# Fitting a helical minibinder to an RNA-binding protein

The surface this binder covers, on an RNA-binding protein, is a stretch of beta strands and their neighboring loops. It offers a cluster of arginines, a patch of valines and threonine, and a strand near the chain's end where glutamates sit among isoleucines. The binder is a helical miniprotein of 91 residues.

The target, which may be one domain of the full protein: MDDKIEKVRVDKWLWWTRFYKTRSLSAKMISSGVVRLNSRRVRKPSAEITIDDVLTLRHGKVVRVIKVLSLEEGRKSYDKAKKMYEDIEQIK

The starting binder: HEEYSEEELDRMQDLVTDAVAALVFVLGGDYEALREIFREARKMSLRDSLEYLAEVLRELLENYGDEMSEEKRRHAEEVYEKVRRFLEENQ

Backbone model:
């Protein structure tokens, strides 16, 4: 039984969930300051996230509010990626 | 046809992102309230939505500020002031 709090790097997670096409791009975008983790801007790609964290990210021309639901490793298909988070709303 | 420069639009987008993140923080998991706020903001221009989000944040600070942790309150105030400064400078 898993009773530890699992954490993963935010740059990996955003790549796994298809928010960014490559892990390298994910890291670059985080460093540029487009991501907030639980309200605070995050610039370190190595920053860790866990289940129920909320990411607010500037993604293209919209702002997305994302609740983390799964930390399952690996770049997912589109349909599987959508199950790893709850997309609360988009603001253009 | 936008009347703002690309730099001004980029700045407004960044500020909207800050305002949204602050509202999520202040309202916590009240996602119904958040969706309602965001639904209304989506109907507006970028500038009007920024002003709207700041007004909501200010109202929450005034009505529920005593219930916020000091860190939460100060962060929300910082974001509000940053947005207001931009709006006043770019009337």
């Amino acid at each position: 039984m898993d009773d530890k709090i699992e954490k993963v790097r935010v740059d990996k997670w955003l790549w796994w969930t298809r928010f960014y096409k490559t892990r390298s791009l994910s890291a670059k975008m985080i460093s540029s300051g487009v991501v907030r983790l639980n309200s605070r801007r995050v610039r370190k790609p190595s920053a860790e996230i866990t289940i129920d964290d909320v990411l607010t990210l500037r993604h293209g021309k919209v702002v997305r509010v994302i609740k983390v639901l799964s930390l399952e490793e690996g770049r997912k298909s589109y349909d599987k990626a959508k199950k790893m988070y709850e997309d609360i709303e988009q603001i253009k | 046809h936008e009347e703002y420069s690309e730099e001004e639009l980029d700045r407004m987008q960044d500020l909207v992102t800050d305002a949204v993140a602050a509202l999520v923080f202040v309202l916590g998991g009240d996602y119904e309230a958040l969706r309602e706020i965001f639904r209304e903001a989506r109907k507006m221009s970028l500038r009007d939505s920024l002003e709207y989000l700041a007004e909501v944040l200010r109202e929450l600070l005034e009505n529920y500020g005593d219930e916020m942790s000091e860190e939460k309150r100060r962060h929300a105030e910082e974001v509000y002031e940053k947005v207001r400064r931009f709006l006043e400078e770019n009337q």

Nothing here is measured in a lab: the structures are predicted, and every effect is judged by computation. Each candidate adds mutations to the working design, the best binder so far, and is compared with it.

## The target's loop and terminal strand

The first candidate combines F25V and L46K. The binder's F25, on helix 1, rests against target S39, while L46, on helix 3, only grazes target K92. The modelled interaction gets much stronger, and both mutations enter the working design. V25 now lies against target N38 as well as S39, and K46 hydrogen bonds to the backbone of K92. A compact valine may fit the loop better than a ring, but either mutation could be responsible.

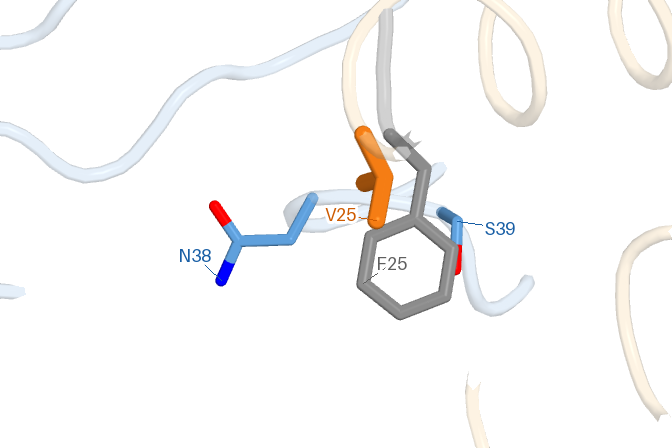
F25V beside target N38 and S39, with the old side chain in gray, the new one in orange and target residues in blue. Dashes in these pictures mark polar contacts in a single prediction; the text counts only contacts that most of the models share.

Next comes F38L on helix 2, where the phenylalanine touches target V65, E89, Q90 and I91. Predicted binding strengthens greatly, so the leucine stays. Of those partners L38 keeps only E89, but binder Y31 gains contact with target K67, and binder R35 settles against target I88. Removing the bulky ring probably lets the rest of the helix sit better.

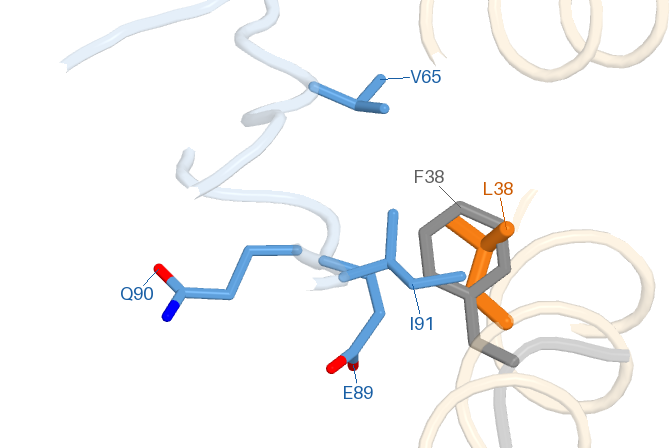
F38L with target V65, E89, Q90 and I91.

## Around the hydrophobic patch

V20A and H75V arrive together. Binder V20 sits on target T56 and V63, and H75, on helix 4, hydrogen bonds to target R40 and the backbone of S39. The modelled interaction weakens, and the pair is dropped. A20 hardly reaches the target, while V75 touches S39 without the hydrogen bonds. Either loss could account for the decline.

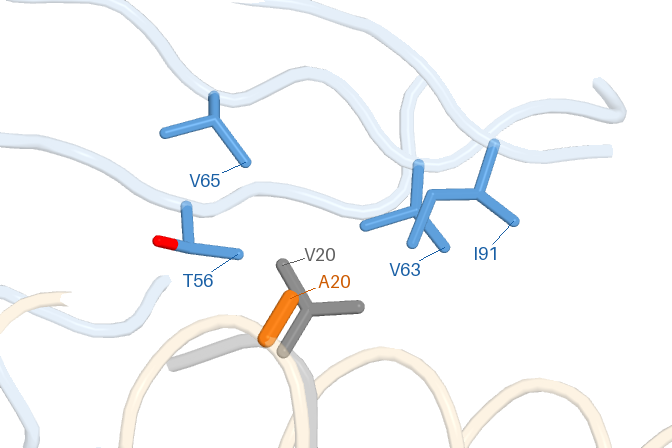
V20A with target T56, V63, V65 and I91.

A41E and S49D put acids at binder positions that only brush target I91. This candidate is predicted to bind far more weakly and is set aside. E41 presses against I91, and D49 remains at the fringe, near target I91 and K92. A carboxylate against a hydrophobic side chain may pay for shedding water, though the two mutations cannot be separated.

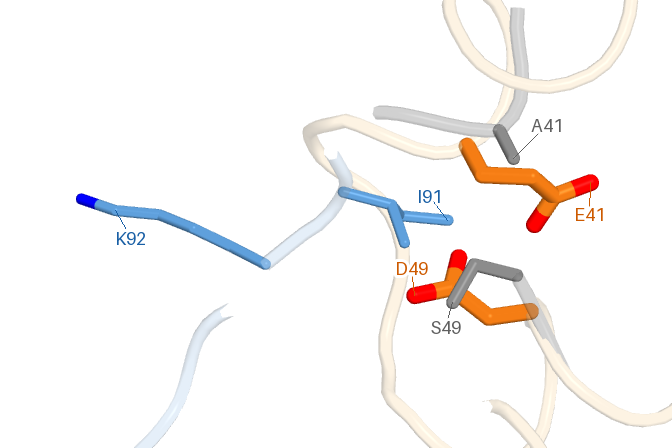
A41E and S49D near target I91 and K92.

V20F and K46Y introduce aromatic rings, replacing the valine on target T56 and V63 and a lysine that now only skims target K92. The result is a much weaker computed interaction, and neither is kept. F20 trades T56 for target V65, and Y46 hydrogen bonds to the backbone of target K61. Binder R35 also loses its salt bridge to target E86, suggesting that the added bulk shifts the binder.

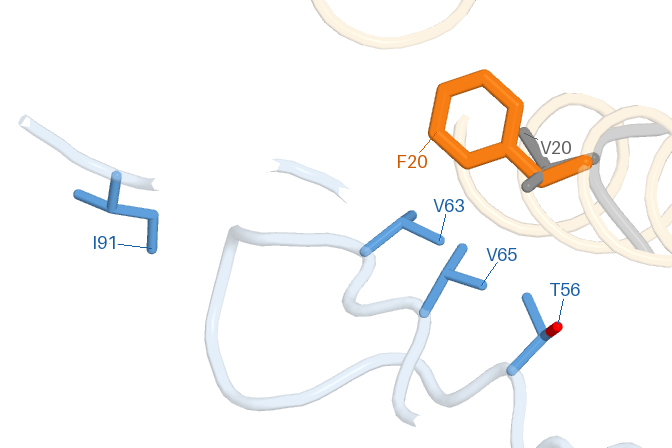
V20F among target T56, V63, V65 and I91.

In the following candidate, Y31I replaces a tyrosine spanning target V54, K67 and I88, and E71S shortens a glutamate at the edge of target R40. Modelled binding weakens, leaving the working design as it was. I31 holds only I88, while S71 gains a hydrogen bond to R40. The tyrosine's lost reach is a plausible cause.

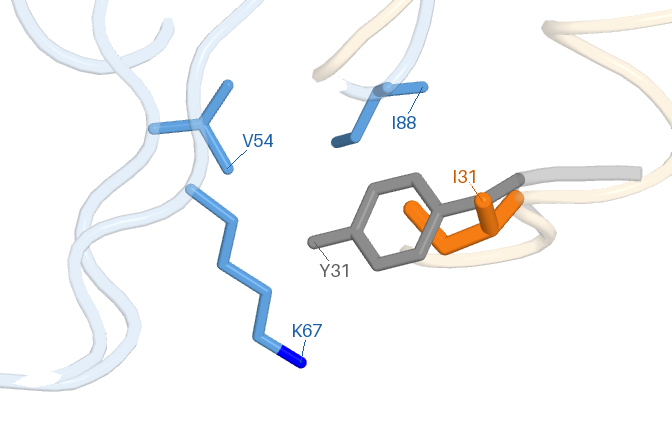
Y31I with target V54, K67 and I88.

## Helix 1 and the arginine cluster

D14E lengthens a binder acid that forms salt bridges with target R36 and R41. The predicted interaction gets weaker, so the aspartate remains. E14 keeps those bridges and adds one to target R58, but binder D10 loses a hydrogen bond to R58 and binder D18 loses its bridge to R41. The longer side chain seems to compete with its neighbors.

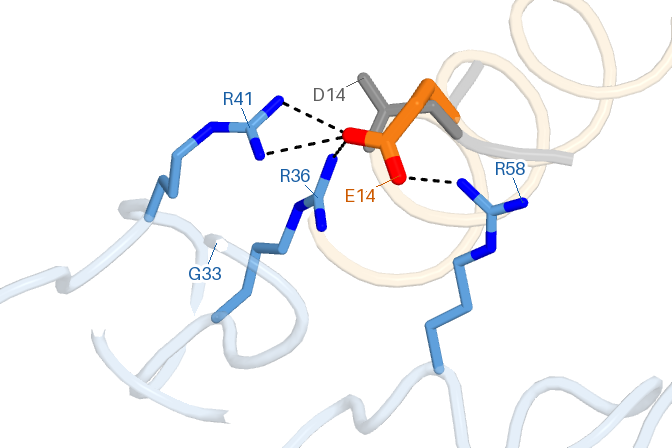
D14E with target G33, R36, R41 and R58.

Q13N is paired with T17W. Binder Q13 lies along target R58 and hydrogen bonds to the backbone of K61, while T17 nestles against target R36, T56 and V63. Computed binding falls sharply, and the candidate is discarded. The binder can no longer be placed reliably, so its new contacts are unknown. Tryptophan may simply be too large for the threonine's niche.

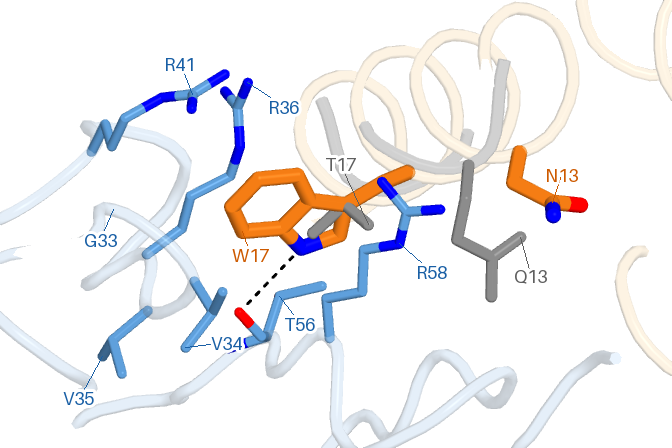
T17W and Q13N with target residues including R36, R41, T56 and R58.

## Helix 2 along the terminal strand

Y31W enlarges the ring lying on target V54, K67 and I88, and R39K alters a binder arginine that pairs with target E89. The modelled interaction is essentially unchanged, and neither is adopted. W31 still covers V54 and I88, K39 has no lasting partner, and binder R42 gains contact with target I91. Another aromatic appears able to do most of the tyrosine's job.

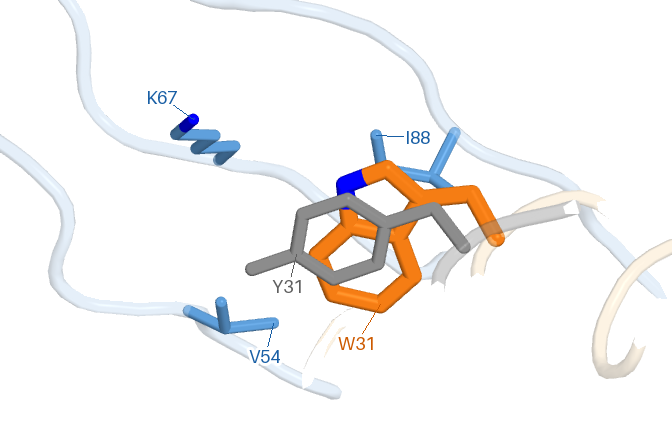
Y31W beside target V54, K67 and I88.

Y31K swaps the same tyrosine, with the same partners, for a flexible positive side chain. Predicted binding is weaker, and the tyrosine stays. K31 touches target I88 and forms a salt bridge with E86, but it gives up V54 and sits near the like charge of target K67. Those costs probably outweigh the new bridge.

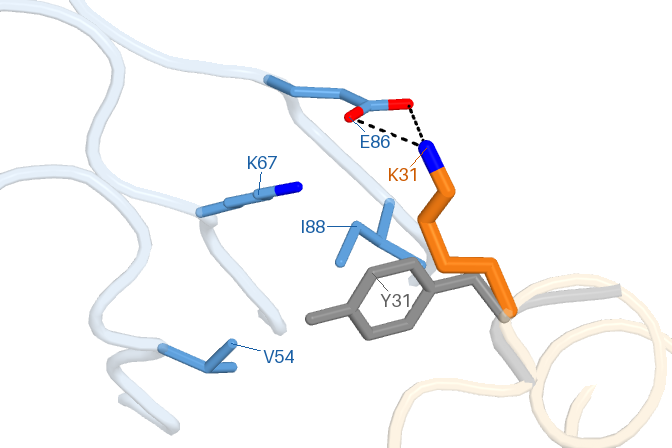
Y31K with target V54, K67, E86 and I88.

L38N and R42T both change neighbors of target E89: binder L38 leans on it, and R42 pairs with its charge while hydrogen bonding to the backbone of target Q90. The computed interaction holds about level, and the working design stands. T42 loses steady contact, but N38 hydrogen bonds to E89 and the Q90 backbone and touches target I91. The asparagine may take over the arginine's polar role.

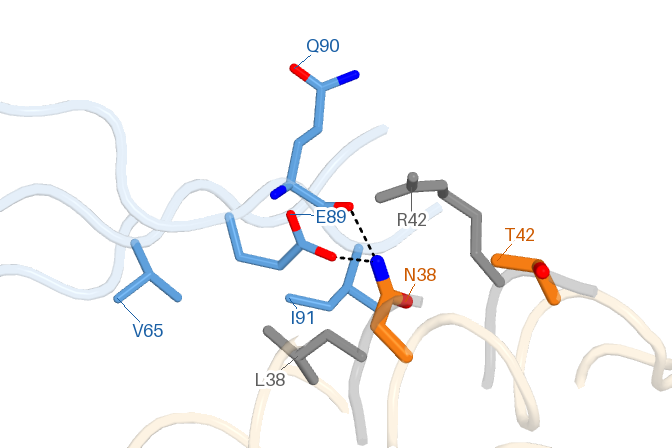
L38N and R42T with target V65, E89, Q90 and I91.

## Across the faces of helices 1 and 2

D18S removes an acid bridging target R36 and R41, while L38A trims the leucine on target E89. Together they make the modelled interaction far weaker and are not carried forward. No dependable arrangement of the complex emerges. Lost charge pairing, lost packing or both could be the reason.

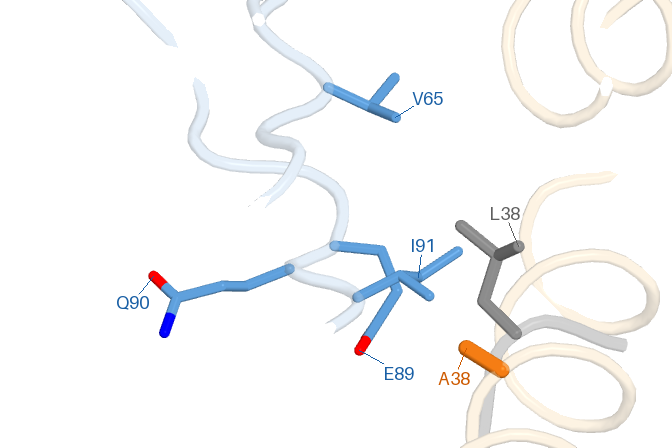
L38A near target V65, E89, Q90 and I91.

A21L comes with E78D. Binder A21 is tucked against target R36, S39 and T56, whereas E78 scarcely meets target R40. Predicted binding drops steeply, and both are rejected. L21 reaches R40 as well, and D78 has no stable contact. Meanwhile binder V25 loses target N38, and H75 loses its bond to the target's S39 backbone, as though the leucine wedges the surfaces apart.

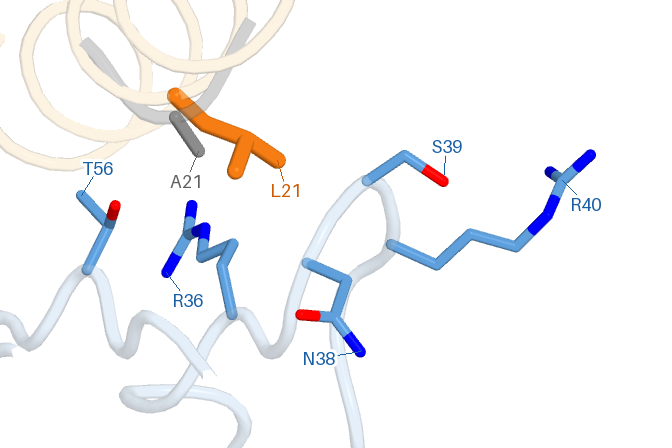
A21L with target R36, N38, S39, R40 and T56.

Q13E puts a charge on the side chain that lies along target R58 and bonds to the K61 backbone. The interaction weakens in the model, so glutamine is retained. E13 forms a salt bridge with R58, but the bond to K61 disappears, as does binder D10's hydrogen bond to R58. Glutamine's amide can donate a hydrogen bond and a carboxylate cannot, which may explain the loss.

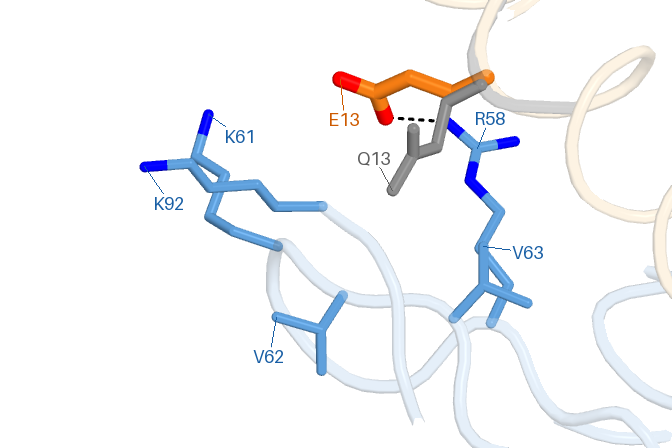
Q13E with target R58, K61, V62, V63 and K92.

V20M replaces the valine on target T56 and V63. Alongside it, R35K replaces an arginine that bridges to target E86, bonds to the I88 backbone and lies against I88 and E89. A weaker predicted interaction follows, and the pair is left behind. M20 touches target V63 and I91 but leaves T56, while K35 keeps only its packing on I88. Either the altered fit or the missing polar bonds could be to blame.

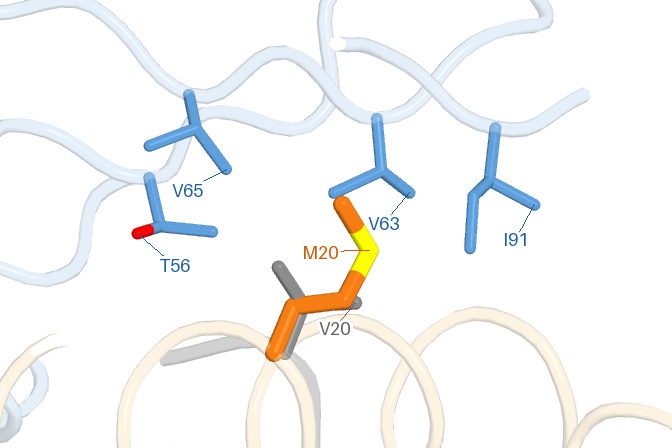
V20M among target T56, V63, V65 and I91.

## Beyond the contact surface

E40K on helix 2 and V83S on helix 4 change binder residues that have no consistent contact with the target. The modelled interaction gets stronger, and both join the working design. Neither new residue engages the target either. Binder R42 gains contact with target I91 and binder V24 loses target V65, but these shifts do not explain the gain.

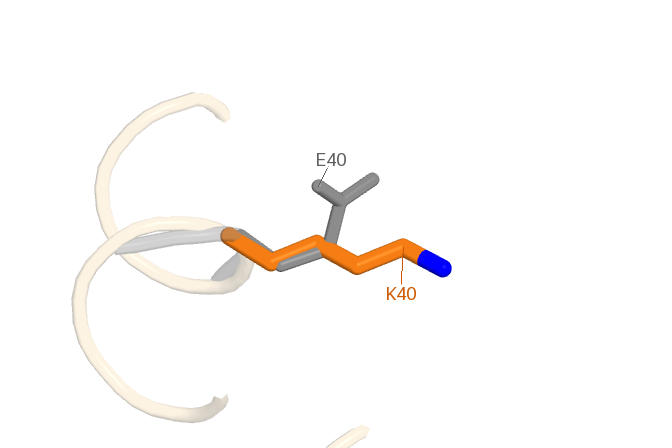
E40K, with no target residue close enough to be drawn.

## Along helix 1

V25T adds a hydroxyl where the valine meets target N38 and S39. Predicted binding is about the same, and the working design keeps valine. T25 touches the same residues, so the small branched shape may matter more here than polarity.

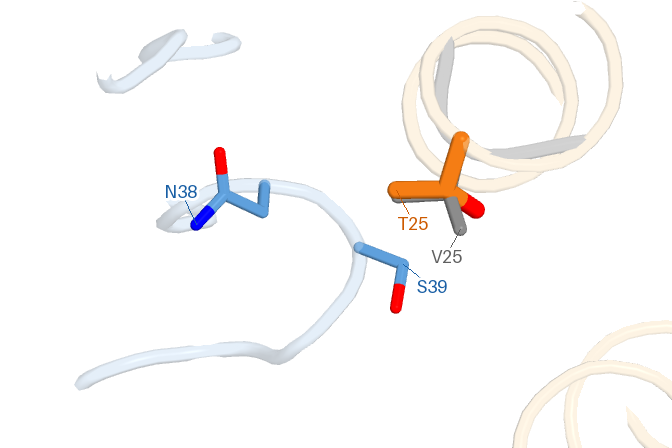
V25T beside target N38 and S39.

Q13V removes the glutamine that contacts target R58 and the K61 backbone, and V25F restores the starting ring in place of the valine on target N38 and S39. The computed interaction is weaker, so neither is taken up. V13 touches R58 and K61 without a hydrogen bond, and F25 reaches only S39. Both losses echo earlier candidates, and either may contribute.

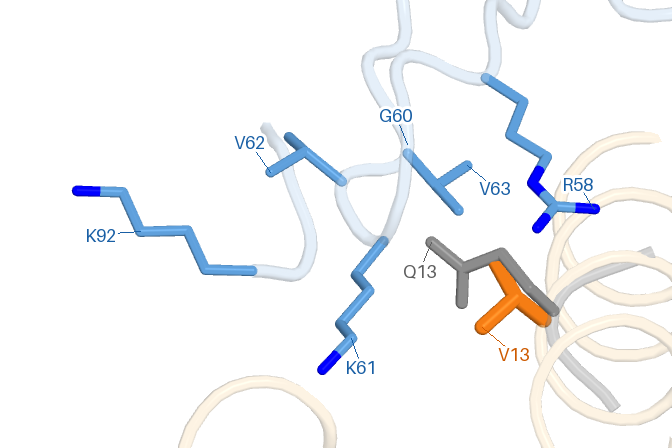
Q13V with target residues including R58, K61 and V63.

D10S removes an acid that pairs with target R58, while V16I enlarges a valine in glancing contact with target V63 and I91. Modelled binding declines, and the mutations are dropped. S10 has no steady partner, and I16 remains as marginal as the valine. The lost salt bridge is the likelier cause, though binder Y31 also slips off target V54.

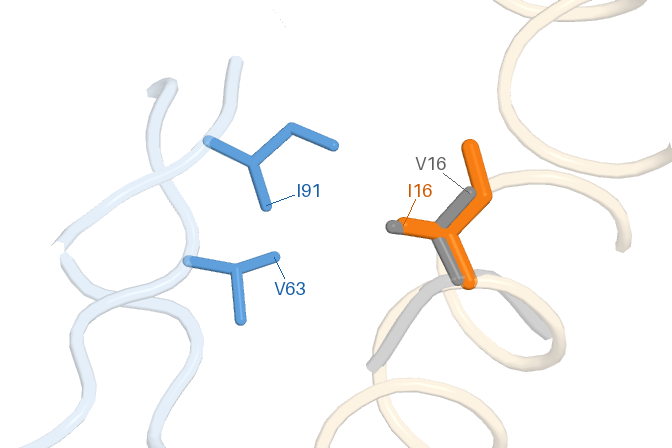
V16I near target V63 and I91.

## The interface as a whole

The best design carries F25V, L46K, F38L, E40K and V83S. It is predicted to bind far more strongly than the starting binder, and its interface is modelled with confidence.

Its sequence: HEEYSEEELDRMQDLVTDAVAALVVVLGGDYEALREILRKARKMSKRDSLEYLAEVLRELLENYGDEMSEEKRRHAEEVYEKSRRFLEENQ

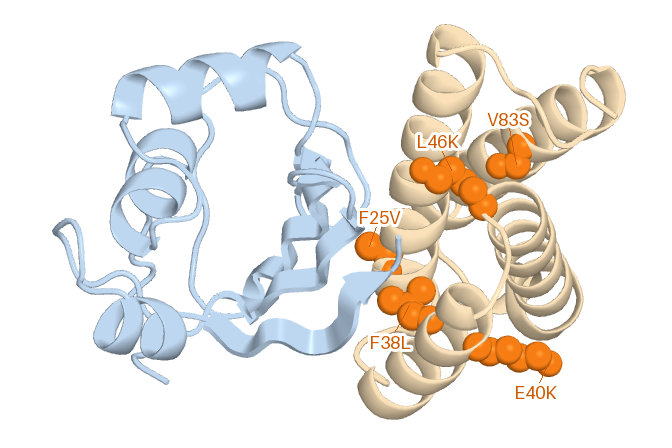
The final complex, with the target in pale blue, the binder in pale orange and the side chains that differ from the start as orange spheres.

On helix 1, the predictions favor aspartates at binder positions 10, 14 and 18, facing target R58, R36 and R41, and a glutamine at 13 that can bond to the target's backbone. Among and beyond these they favor compact side chains: threonine at 17, valine at 20, alanine at 21, and valine or threonine at 25. Many of these preferences rest on paired mutations and are therefore tentative.

On helix 2, they favor an aromatic at 31 over target V54 and I88, and an arginine at 35 for target E86 and the I88 backbone. At binder position 38, leucine does much better than phenylalanine, and asparagine is tolerated alongside R42T. The binder's arginines at 39 and 42 appear more replaceable, while H75 on helix 4 supplies hydrogen bonds to the target's loop.

The predictions argue against large side chains at binder positions 17, 20 and 21, shrinking 18 and 38 together, and adding acids at both 41 and 49. They also caution against gaining a salt bridge at the expense of existing contacts: D14E, Y31K and Q13E each make a new one, and each weakens the modelled interaction.